# Substitutions in a minibinder against RecX

The target is regulatory protein RecX from Comamonadaceae.

Target sequence: MPKRRRLPRRVRPRPPRPTRSSKAGAGAVGFESLSLKGRALRLLAGREHSRAELERKLAAHETEPGDLARALDELQAKGFIDERRVVESVMHRRASRLGAARVKQELQTKGIGAEAVAEAIDALRGTEAERAREVWRRKFGEPASDPAGRAKQMRFLVARGFSADVVRRVVMANDEG

Starting binder sequence: MSLADLLINMIATIRFFLKFLRRVKDFDPELYEEYKEQFKRMVKFYKEEIKKEIERERRERRR

In silico complex, binder last:
């Protein structure tokens, strides 16, 4: 039996975090000592966030009722919070690799409103087969040789959120005359 | 991670952070200076990761 070696998982590079090293007095201004706006800005510096995401992540840091809403109102008025940019960010990062069901799930998890989710999914519907074929090409690149191989390919694409109908067409289309 | 994937991630991250910096500059000039230093560290981090990936690929080809 050949030795099966687990390949190490690829380590995704992460941007450096703000230094935690500080003199006691000089280092008092960290994430924990930031205002609600400062904390929200720290999160927004990393990626787009919806208002609902920020509300959820910062709820435990609100000391006076209404302070979080006021902070987020100000940031939204200044253009730091924009639901459309969140949707665009998710679409650009995920749509080439995921089917509409997974994109919908991520948007819902980020608290995107139902109308914006529906619009994004409508935009994805017309390209789902093309996107599934590209994912299939990059991962497999060749037709499966037997029914078990086809089932494995279909499970892979379903797991990425492509509809079963699209998945069947992509995996089976290579046998069409 | 391939070198191409690393470069794509770097470009996307830098473009995003520069847009964020632009908004902060008008909003809070002191905070802008803090994030500008974070940006410099981020660029340095990516330079080092690119060097490591190039060296790793050279070692693998020699062996």
């Amino acid at each position: 039996m050949p030795k099966r070696r687990r390949l190490p998982r690829r380590v995704r590079p992460r941007p450096p975090r703000p230094t935690r090293s500080s003199k006691a007095g000089a280092g008092a201004v960290g994430f924990e000592s930031l205002s609600l706006k400062g904390r929200a800005l720290r999160l927004l510096a990393g990626r787009e966030h919806s208002r609902a995401e920020l509300e959820r992540k910062l709820a435990a840091h609100e000391t006076e009722p209404g302070d979080l809403a006021r902070a987020l109102d100000e940031l939204q008025a200044k253009g730091f919070i924009d639901e459309r940019r969140v949707v665009e960010s998710v679409m650009h990062r995920r749509a080439s690799r995921l089917g509409a069901a997974r994109v919908k799930q991520e948007l819902q998890t980020k608290g995107i409103g139902a109308e914006a989710v529906a619009e994004a999914i409508d935009a994805l519907r017309g390209t789902e087969a093309e996107r599934a074929r590209e994912v299939w090409r990059r991962k497999f690149g060749e037709p499966a040789s037997d029914p078990a191989g086809r089932a494995k390919q279909m499970r892979f694409l379903v797991a990425r959120g492509f509809s079963a109908d699209v998945v069947r067409r992509v995996v089976m289309a290579n046998d069409e005359g | 991670m391939s070198l191409a994937d690393l470069l794509i991630n770097m470009i996307a991250t830098i473009r995003f952070f520069l847009k964020f910096l632009r908004r902060v500059k008008d909003f809070d000039p002191e905070l802008y200076e803090e994030y500008k230093e974070q940006f410099k560290r981020m660029v340095k981090f990516y330079k080092e990761e690119i060097k490591k990936e190039i060296e790793r690929e050279r070692r693998e080809r020699r062996r």

Every structure and every change in binding described here comes from prediction, not measurement.

## Variant 1

Relative to the starting binder, is Val24→Gln/Gln38→Val predicted to bind more tightly or more loosely?

Result: Far more loosely, so the starting binder remains the working design. Binder Val24, on the first helix, rests against target Phe80, while binder Gln38, on the second, grazes target Pro16 and Pro18. The variant cannot be placed reliably on the target. A polar amide may suit that aromatic ring poorly, but either substitution could be responsible.

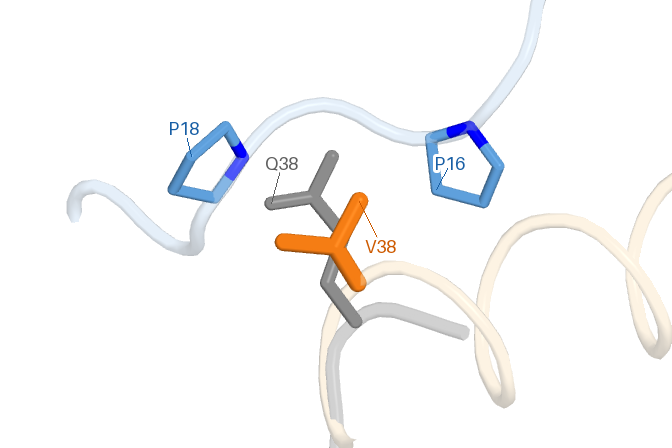
Gln38→Val is overlaid on the earlier pose, with the old side chain gray, the new one orange, and target Pro16 and Pro18 blue. Dashes in these pictures mark polar contacts in a single prediction; a bond that most other predictions lack is treated as absent in the text.

## Variant 2

Should Gln38→Glu/Glu49→Met be avoided?

Result: No, it boosts predicted binding. Where binder Gln38 only skimmed the target's prolines, the negatively charged Glu38 forms a salt bridge with target Arg42, and binder Tyr35 now also leans against that arginine. Binder position 49 gives up a faint contact with target Pro13. The salt bridge is the likelier explanation, though neither substitution is tested alone. Both enter the working design.

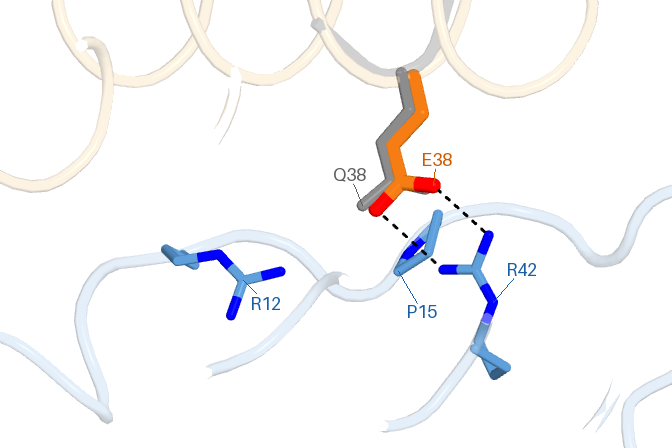
Gln38→Glu is shown in the new pose with target Arg12, Pro15 and Arg42.

## Variant 3

What is the net effect on binding when the working design receives Phe16→Ile/Tyr35→Phe?

Result: A large predicted loss, and the pair is dropped. Binder Phe16 lies across target Ala45, Gly46, Arg47 and Glu48, a stretch that isoleucine may cover less well. Binder Tyr35 hydrogen-bonds to the backbone of target Arg42, and phenylalanine lacks the hydroxyl for this. Either change could explain why no dependable bound arrangement emerges.

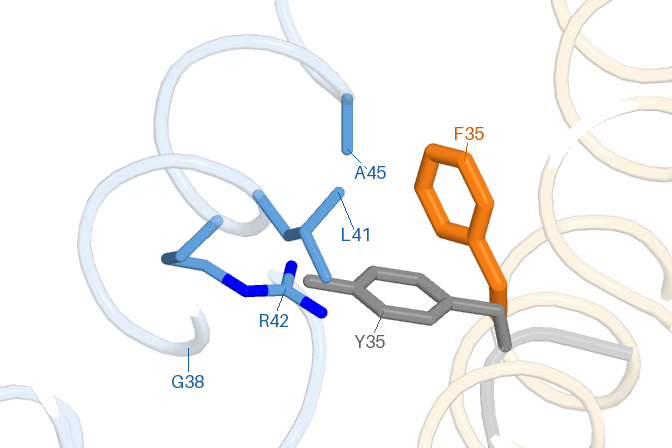
Tyr35→Phe is overlaid on the earlier pose beside target Gly38, Leu41, Arg42 and Ala45.

## Variant 4

Is Arg15→Tyr/Tyr35→Arg/Arg41→Lys a weaker or stronger partner for the target?

Result: Much weaker, the prediction suggests, and the working design stands. Binder Arg15 and Arg41 have no lasting contacts in it, which points toward position 35. Arginine there removes a ring lying against target Arg42 and Ala45 and could bring like charges together, although the variant's placement is too uncertain to confirm this.

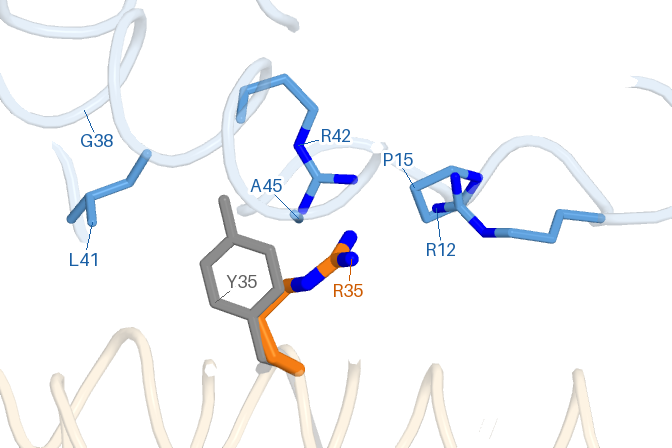
Tyr35→Arg is overlaid on the earlier pose near target Leu41, Arg42 and Ala45.

## Variant 5

Does Phe16→Glu/Phe20→Leu/Phe27→Glu damage the interface?

Result: Yes, modelled binding suffers badly, and nothing is kept. Besides Phe16, the binder's first helix loses Phe20, which nestles among target Leu41, Leu44, Ala45 and Phe80, and Phe27, which meets target Lys37, Leu41, Glu74, Leu75, Lys78 and Phe80. No credible complex results. Carboxylates probably suit this largely nonpolar surface poorly and may be repelled by target Glu48 and Glu74.

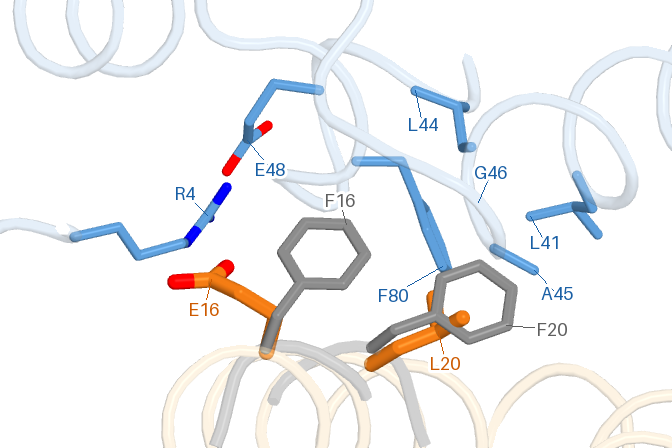
Phe16→Glu/Phe20→Leu is overlaid on the earlier pose with target Leu41, Leu44, Ala45, Glu48 and Phe80.

## Variant 6

Is Asn9→Glu/Phe16→Asn/Phe45→Tyr predicted to improve on the working design?

Result: No, it is a long step backward and is discarded. Binder Asn9 has no regular partner, binder Phe45 touches target Pro13, and binder Phe16 covers target Ala45 through Glu48. Trading that last ring for a small amide may cost useful packing, but with the variant's position unresolved, the blame cannot be assigned.

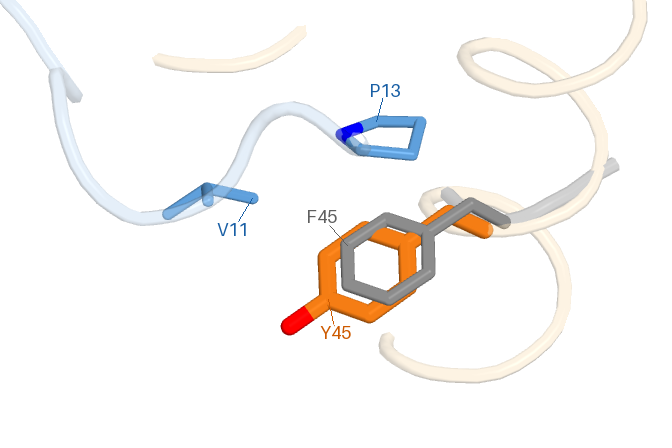
Phe45→Tyr is overlaid on the earlier pose beside target Val11 and Pro13.

## Variant 7

Relative to the working design, is Leu31→Tyr/Glu38→Leu/Met42→Ile a tighter or a looser binder?

Result: Neither; predicted affinity is about the same. Binder Leu31 only brushed target Leu41. In a shifted pose, Tyr31 sits against target Gly38 and Leu41 and hydrogen-bonds to target Ser35 and the Gly38 backbone. Binder Leu38 exchanges the salt bridge for contact with target Pro16, Arg17 and Pro18, while binder Ile42 newly reaches target Pro15 and Pro16. Gains and losses plausibly cancel, and the working design is unchanged.

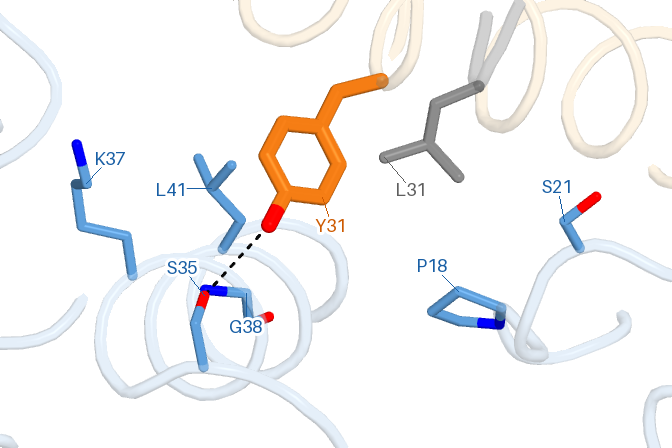
Leu31→Tyr appears with target Ser35, Gly38 and Leu41.

## Variant 8

Should Ala12→Met/Phe16→Asn/Met42→Lys be avoided?

Result: Yes, computed binding drops sharply, and the variant is set aside. Neither Ala12 nor Met42 of the working design consistently touches the target, so the visible loss is the binder's ring over target Ala45 through Glu48. Lysine might also be unwelcome near the target's arginine-rich N-terminal stretch, but there is no trustworthy pose to check.

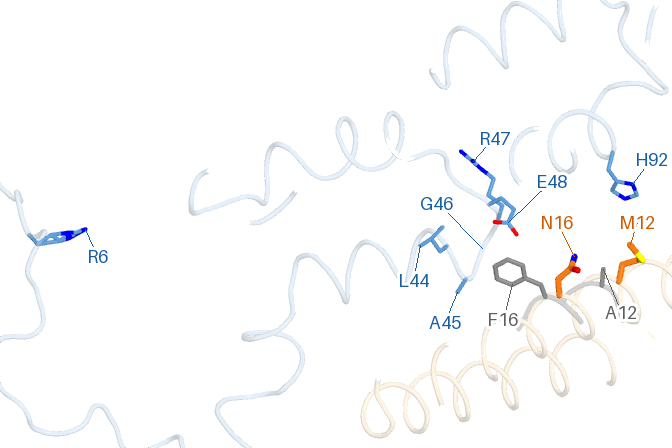
Ala12→Met/Phe16→Asn appears with target Ala45 through Glu48 and His92.

## Variant 9

What is the net effect of Arg23→Asp/Phe27→Leu/Met42→Leu on binding?

Result: A heavy predicted loss, so none of these carries forward. Binder Arg23 lies against target Phe80 and hydrogen-bonds to the backbone of target Gly79. Aspartate would relieve the like-charge pairing with target Arg85 but probably forfeits those contacts. Leucine may also underfill the space that binder Phe27 occupies beside target Leu75 and Lys78. How this variant would dock is unclear.

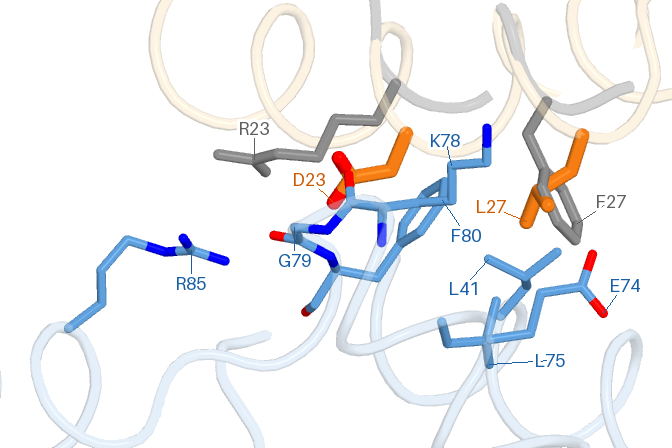
Arg23→Asp/Phe27→Leu is overlaid on the earlier pose with target Leu75, Lys78, Gly79, Phe80 and Arg85.

## Variant 10

Does Asn9→Leu/Phe16→Trp/Met42→Ala make a weaker or stronger partner?

Result: A far weaker one, by prediction, and it is not adopted. Of these binder positions, only 16 steadily engages the target, along Ala45 through Glu48. Tryptophan keeps an aromatic face but may be too bulky there. The lack of a well-defined complex, and the accompanying substitutions, leave that tentative.

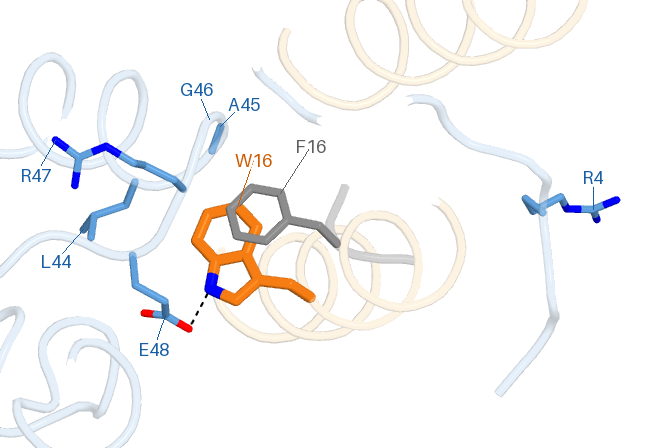
Phe16→Trp appears with target Leu44 through Glu48.

## Variant 11

Does Ser2→Asp/Phe16→Asn/Phe45→Tyr harm the interface?

Result: Yes, binding is expected to suffer greatly, and the working design stays. Binder Ser2, in the opening loop, makes no persistent contact. The other substitutions alter the rings facing target Ala45 through Glu48 and target Pro13, as in variant 6, and again no reliable fit is found. That shared pair is the probable cause.

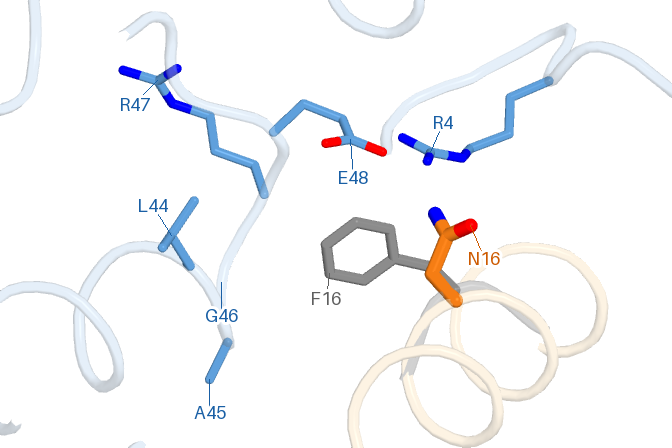
Phe16→Asn is overlaid on the earlier pose beside target Leu44 through Glu48.

## Variant 12

Is Arg15→Lys/Phe17→Tyr/Phe20→Tyr predicted to be an improvement?

Result: No, it is a major setback and is left behind. Binder Arg15 has no fixed partner and binder Phe17 just grazes target Ala45, whereas binder Phe20 sits among target Leu41, Leu44, Ala45 and Phe80. Burying a hydroxyl among those nonpolar side chains would be costly, which may be why the variant finds no convincing position.

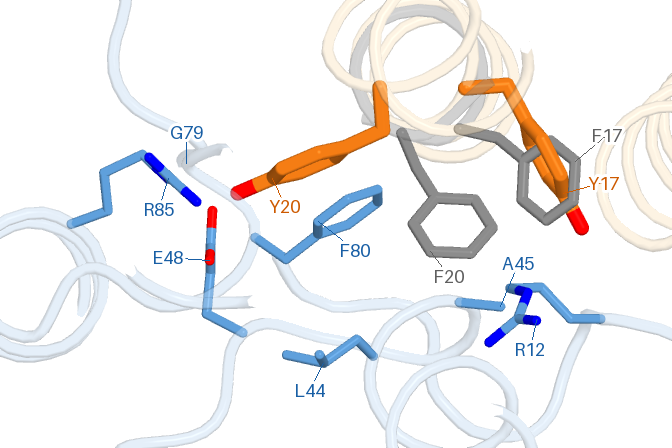
Phe17→Tyr/Phe20→Tyr is overlaid on the earlier pose with target Leu44, Ala45 and Phe80.

## Variant 13

Relative to the working design, is Ala12→Asp/Phe27→Tyr/Glu34→Tyr predicted to bind more tightly or more loosely?

Result: More tightly. The pose shifts, and binder Tyr27 keeps the old ring's contacts with target Glu74, Leu75, Lys78 and Phe80, leaves target Lys37 and Leu41, and adds a hydrogen bond to Glu74. Binder Glu34 had no stable partner, but Tyr34 lies against target Ala28 and Glu32 and hydrogen-bonds to the latter. Binder Asp12 comes lightly against target His92, and binder Leu31 gains target Phe31.

Each tyrosine offers a ring for packing and a hydroxyl for an acidic neighbor, a plausible source of the gain, though no substitution is isolated. All three join the working design.

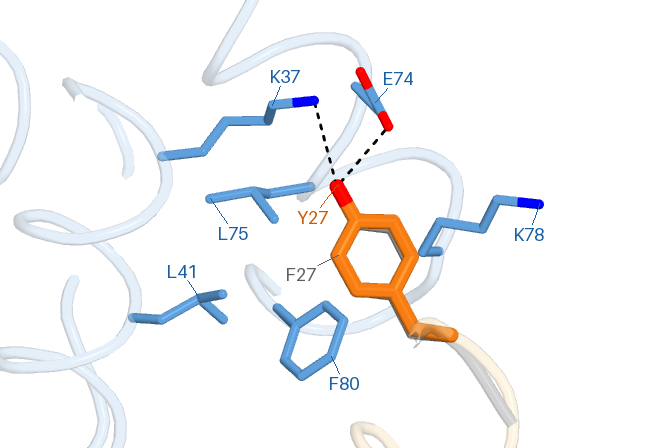
Phe27→Tyr is shown in the new pose with target Glu74, Leu75, Lys78 and Phe80.

## Variant 14

Should Phe16→Asn/Met42→Lys be avoided?

Result: Yes, predicted binding drops, and the pair is rejected. Binder Asn16 hydrogen-bonds to the backbone of target Ala45 and Gly46 in place of the ring's broader contact, while binder position 42 loses a light touch on target Pro18. The binder moves, its Arg23 forming a salt bridge with target Glu48 and its Tyr34 losing the hydrogen bond to target Glu32. The new polar contacts apparently do not cover the losses.

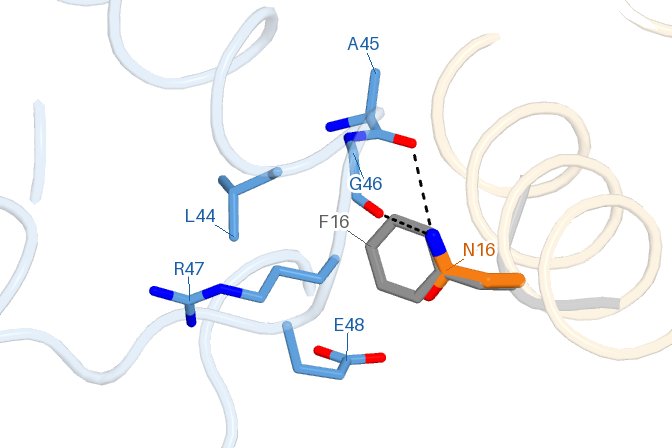
Phe16→Asn is shown in the new pose with target Leu44 through Glu48.

## Variant 15

What net effect does Ala4→Glu/Phe45→Tyr have on binding?

Result: Essentially none is predicted, so the working design is retained. Binder position 4 stays out of steady contact. Binder Phe45 rested on target Pro18, whereas Tyr45 only skims target Pro13 and Pro15. In the altered pose, binder Asp12 gains a salt bridge with target Arg9 and binder Tyr34 loses its hydrogen bond to target Glu32, changes that may balance.

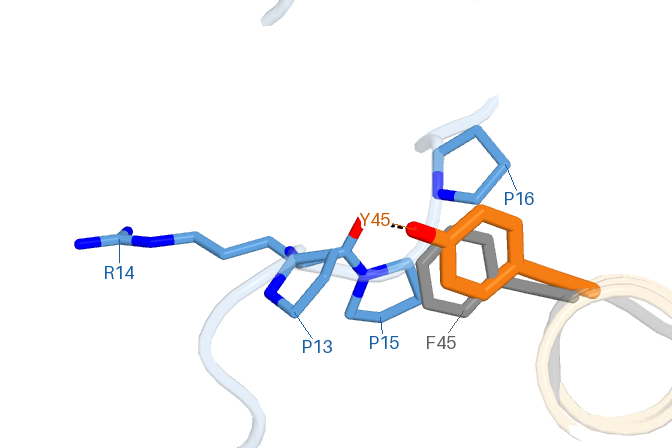
Phe45→Tyr is shown in the new pose with target Pro13 through Pro16.

## Variant 16

Is Ile8→Gln/Phe16→Asn/Asp28→Ser a weaker or stronger partner for the target?

Result: Apparently neither, as modelled, and it is not carried forward. Binder positions 8 and 28 have no consistent contact before or after. Binder Asn16 hydrogen-bonds to the backbone of target Ala45 and Gly46 and, like the old ring, touches target Arg47.

As the binder resettles, its Asp5 and Arg23 form salt bridges with target Arg97 and Glu48, respectively, and its Phe17 meets target Ala45. Meanwhile, binder Tyr27 leaves target Leu75, binder Tyr34 loses its hydrogen bond and binder Glu38 its salt bridge. Asparagine at 16 thus seems tolerable when other contacts compensate.

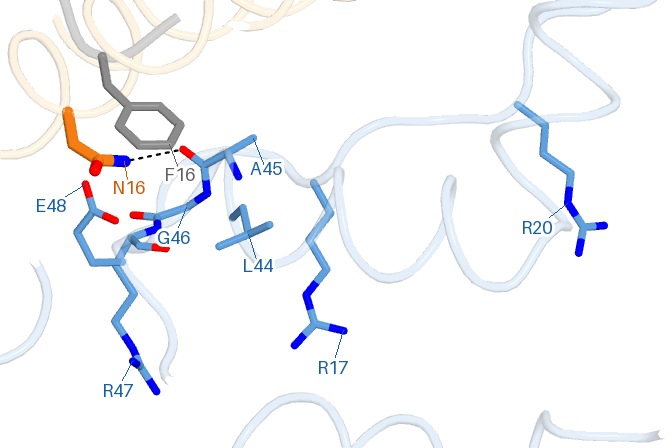
Phe16→Asn appears with target Ala45, Gly46 and Arg47.

## Variant 17

Does Asn9→Glu/Phe16→Asn/Leu31→Ala damage the interface?

Result: Yes, predicted binding suffers, and the working design holds. Binder Glu9 loses the contact Asn9 made with target Pro15, and binder Asn16 now finds no lasting grip, although binder Ala31 still reaches target Phe31. The shifted binder pairs its Arg23 with target Glu48 and sets its Glu30 against target Gly30, but loses its Tyr34 hydrogen bond. Here the compensation seems insufficient.

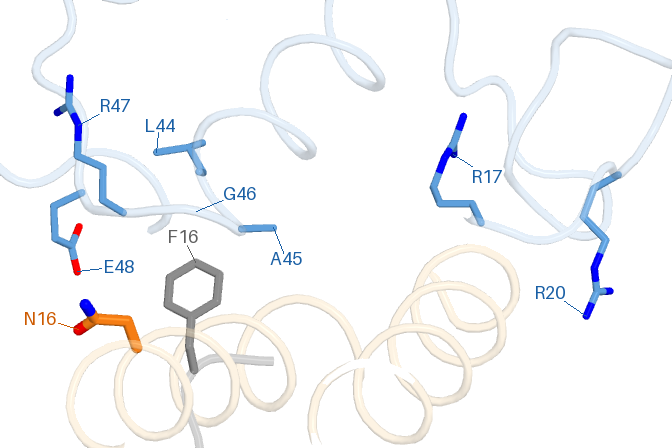
Phe16→Asn appears with target Arg17, Arg20 and Leu44 through Glu48.

## Variant 18

Is Phe16→Asn/Phe20→Leu/Phe45→Tyr predicted to improve on the working design?

Result: No, it falls far behind and is discarded. The binder loses its rings over target Ala45 through Glu48 and among target Leu41, Leu44 and Phe80, and alters the one on target Pro18. No clear binding mode remains. Because Tyr45 and Asn16 are tolerated in variants 15 and 16, suspicion falls on the smaller Leu20, though the combination could be responsible.

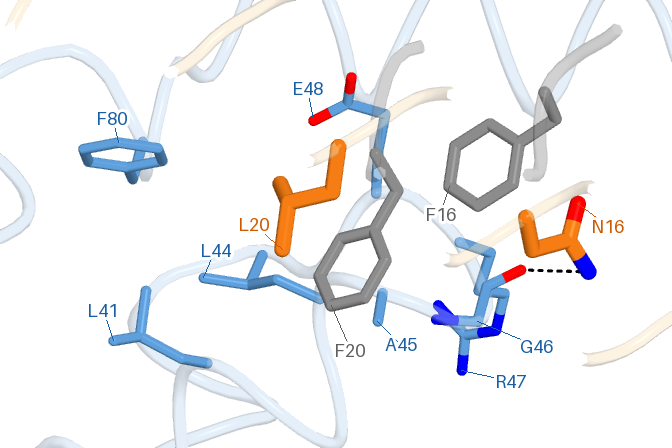
Phe16→Asn/Phe20→Leu appears with target Leu41, Leu44 through Glu48, and Phe80.

## The final design and what the target favors

The best design is variant 13, which carries Ala12→Asp/Phe27→Tyr/Glu34→Tyr/Gln38→Glu/Glu49→Met relative to the start. It is predicted to bind far better than the starting binder, with a confidently modelled interface.

Final binder sequence: MSLADLLINMIDTIRFFLKFLRRVKDYDPELYEYYKEEFKRMVKFYKEMIKKEIERERRERRR

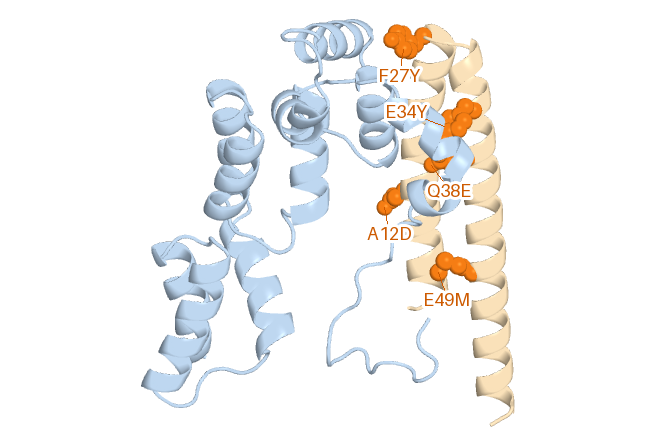
The whole final complex shows the target in pale blue, the binder in pale orange, and side chains that differ from the start as orange spheres.

On the binder's first helix, the predictions favor an aromatic and nonpolar face: Phe16 across target Ala45 through Glu48, Phe20 among target Leu41, Leu44, Ala45 and Phe80, and Tyr27 beside target Leu75 and Lys78, with a hydrogen bond to target Glu74. Binder Arg23 and Val24 add cover over target Phe80.

On the second helix, they favor a nonpolar residue at 31 against target Phe31, tyrosines at 34 and 35 that hydrogen-bond to target Glu32, and glutamate at 38 opposite target Arg42, whose backbone binder Tyr35 also engages. Contacts with the target's proline-rich loop vary between poses and seem less dependable.

The predictions argue against shrinking binder Phe20 or adding a hydroxyl to it, removing the ring at 27, and replacing Tyr35. Replacing Phe16 usually accompanies a loss, although asparagine breaks even in one setting. Because every variant combines substitutions, each of these preferences remains an inference.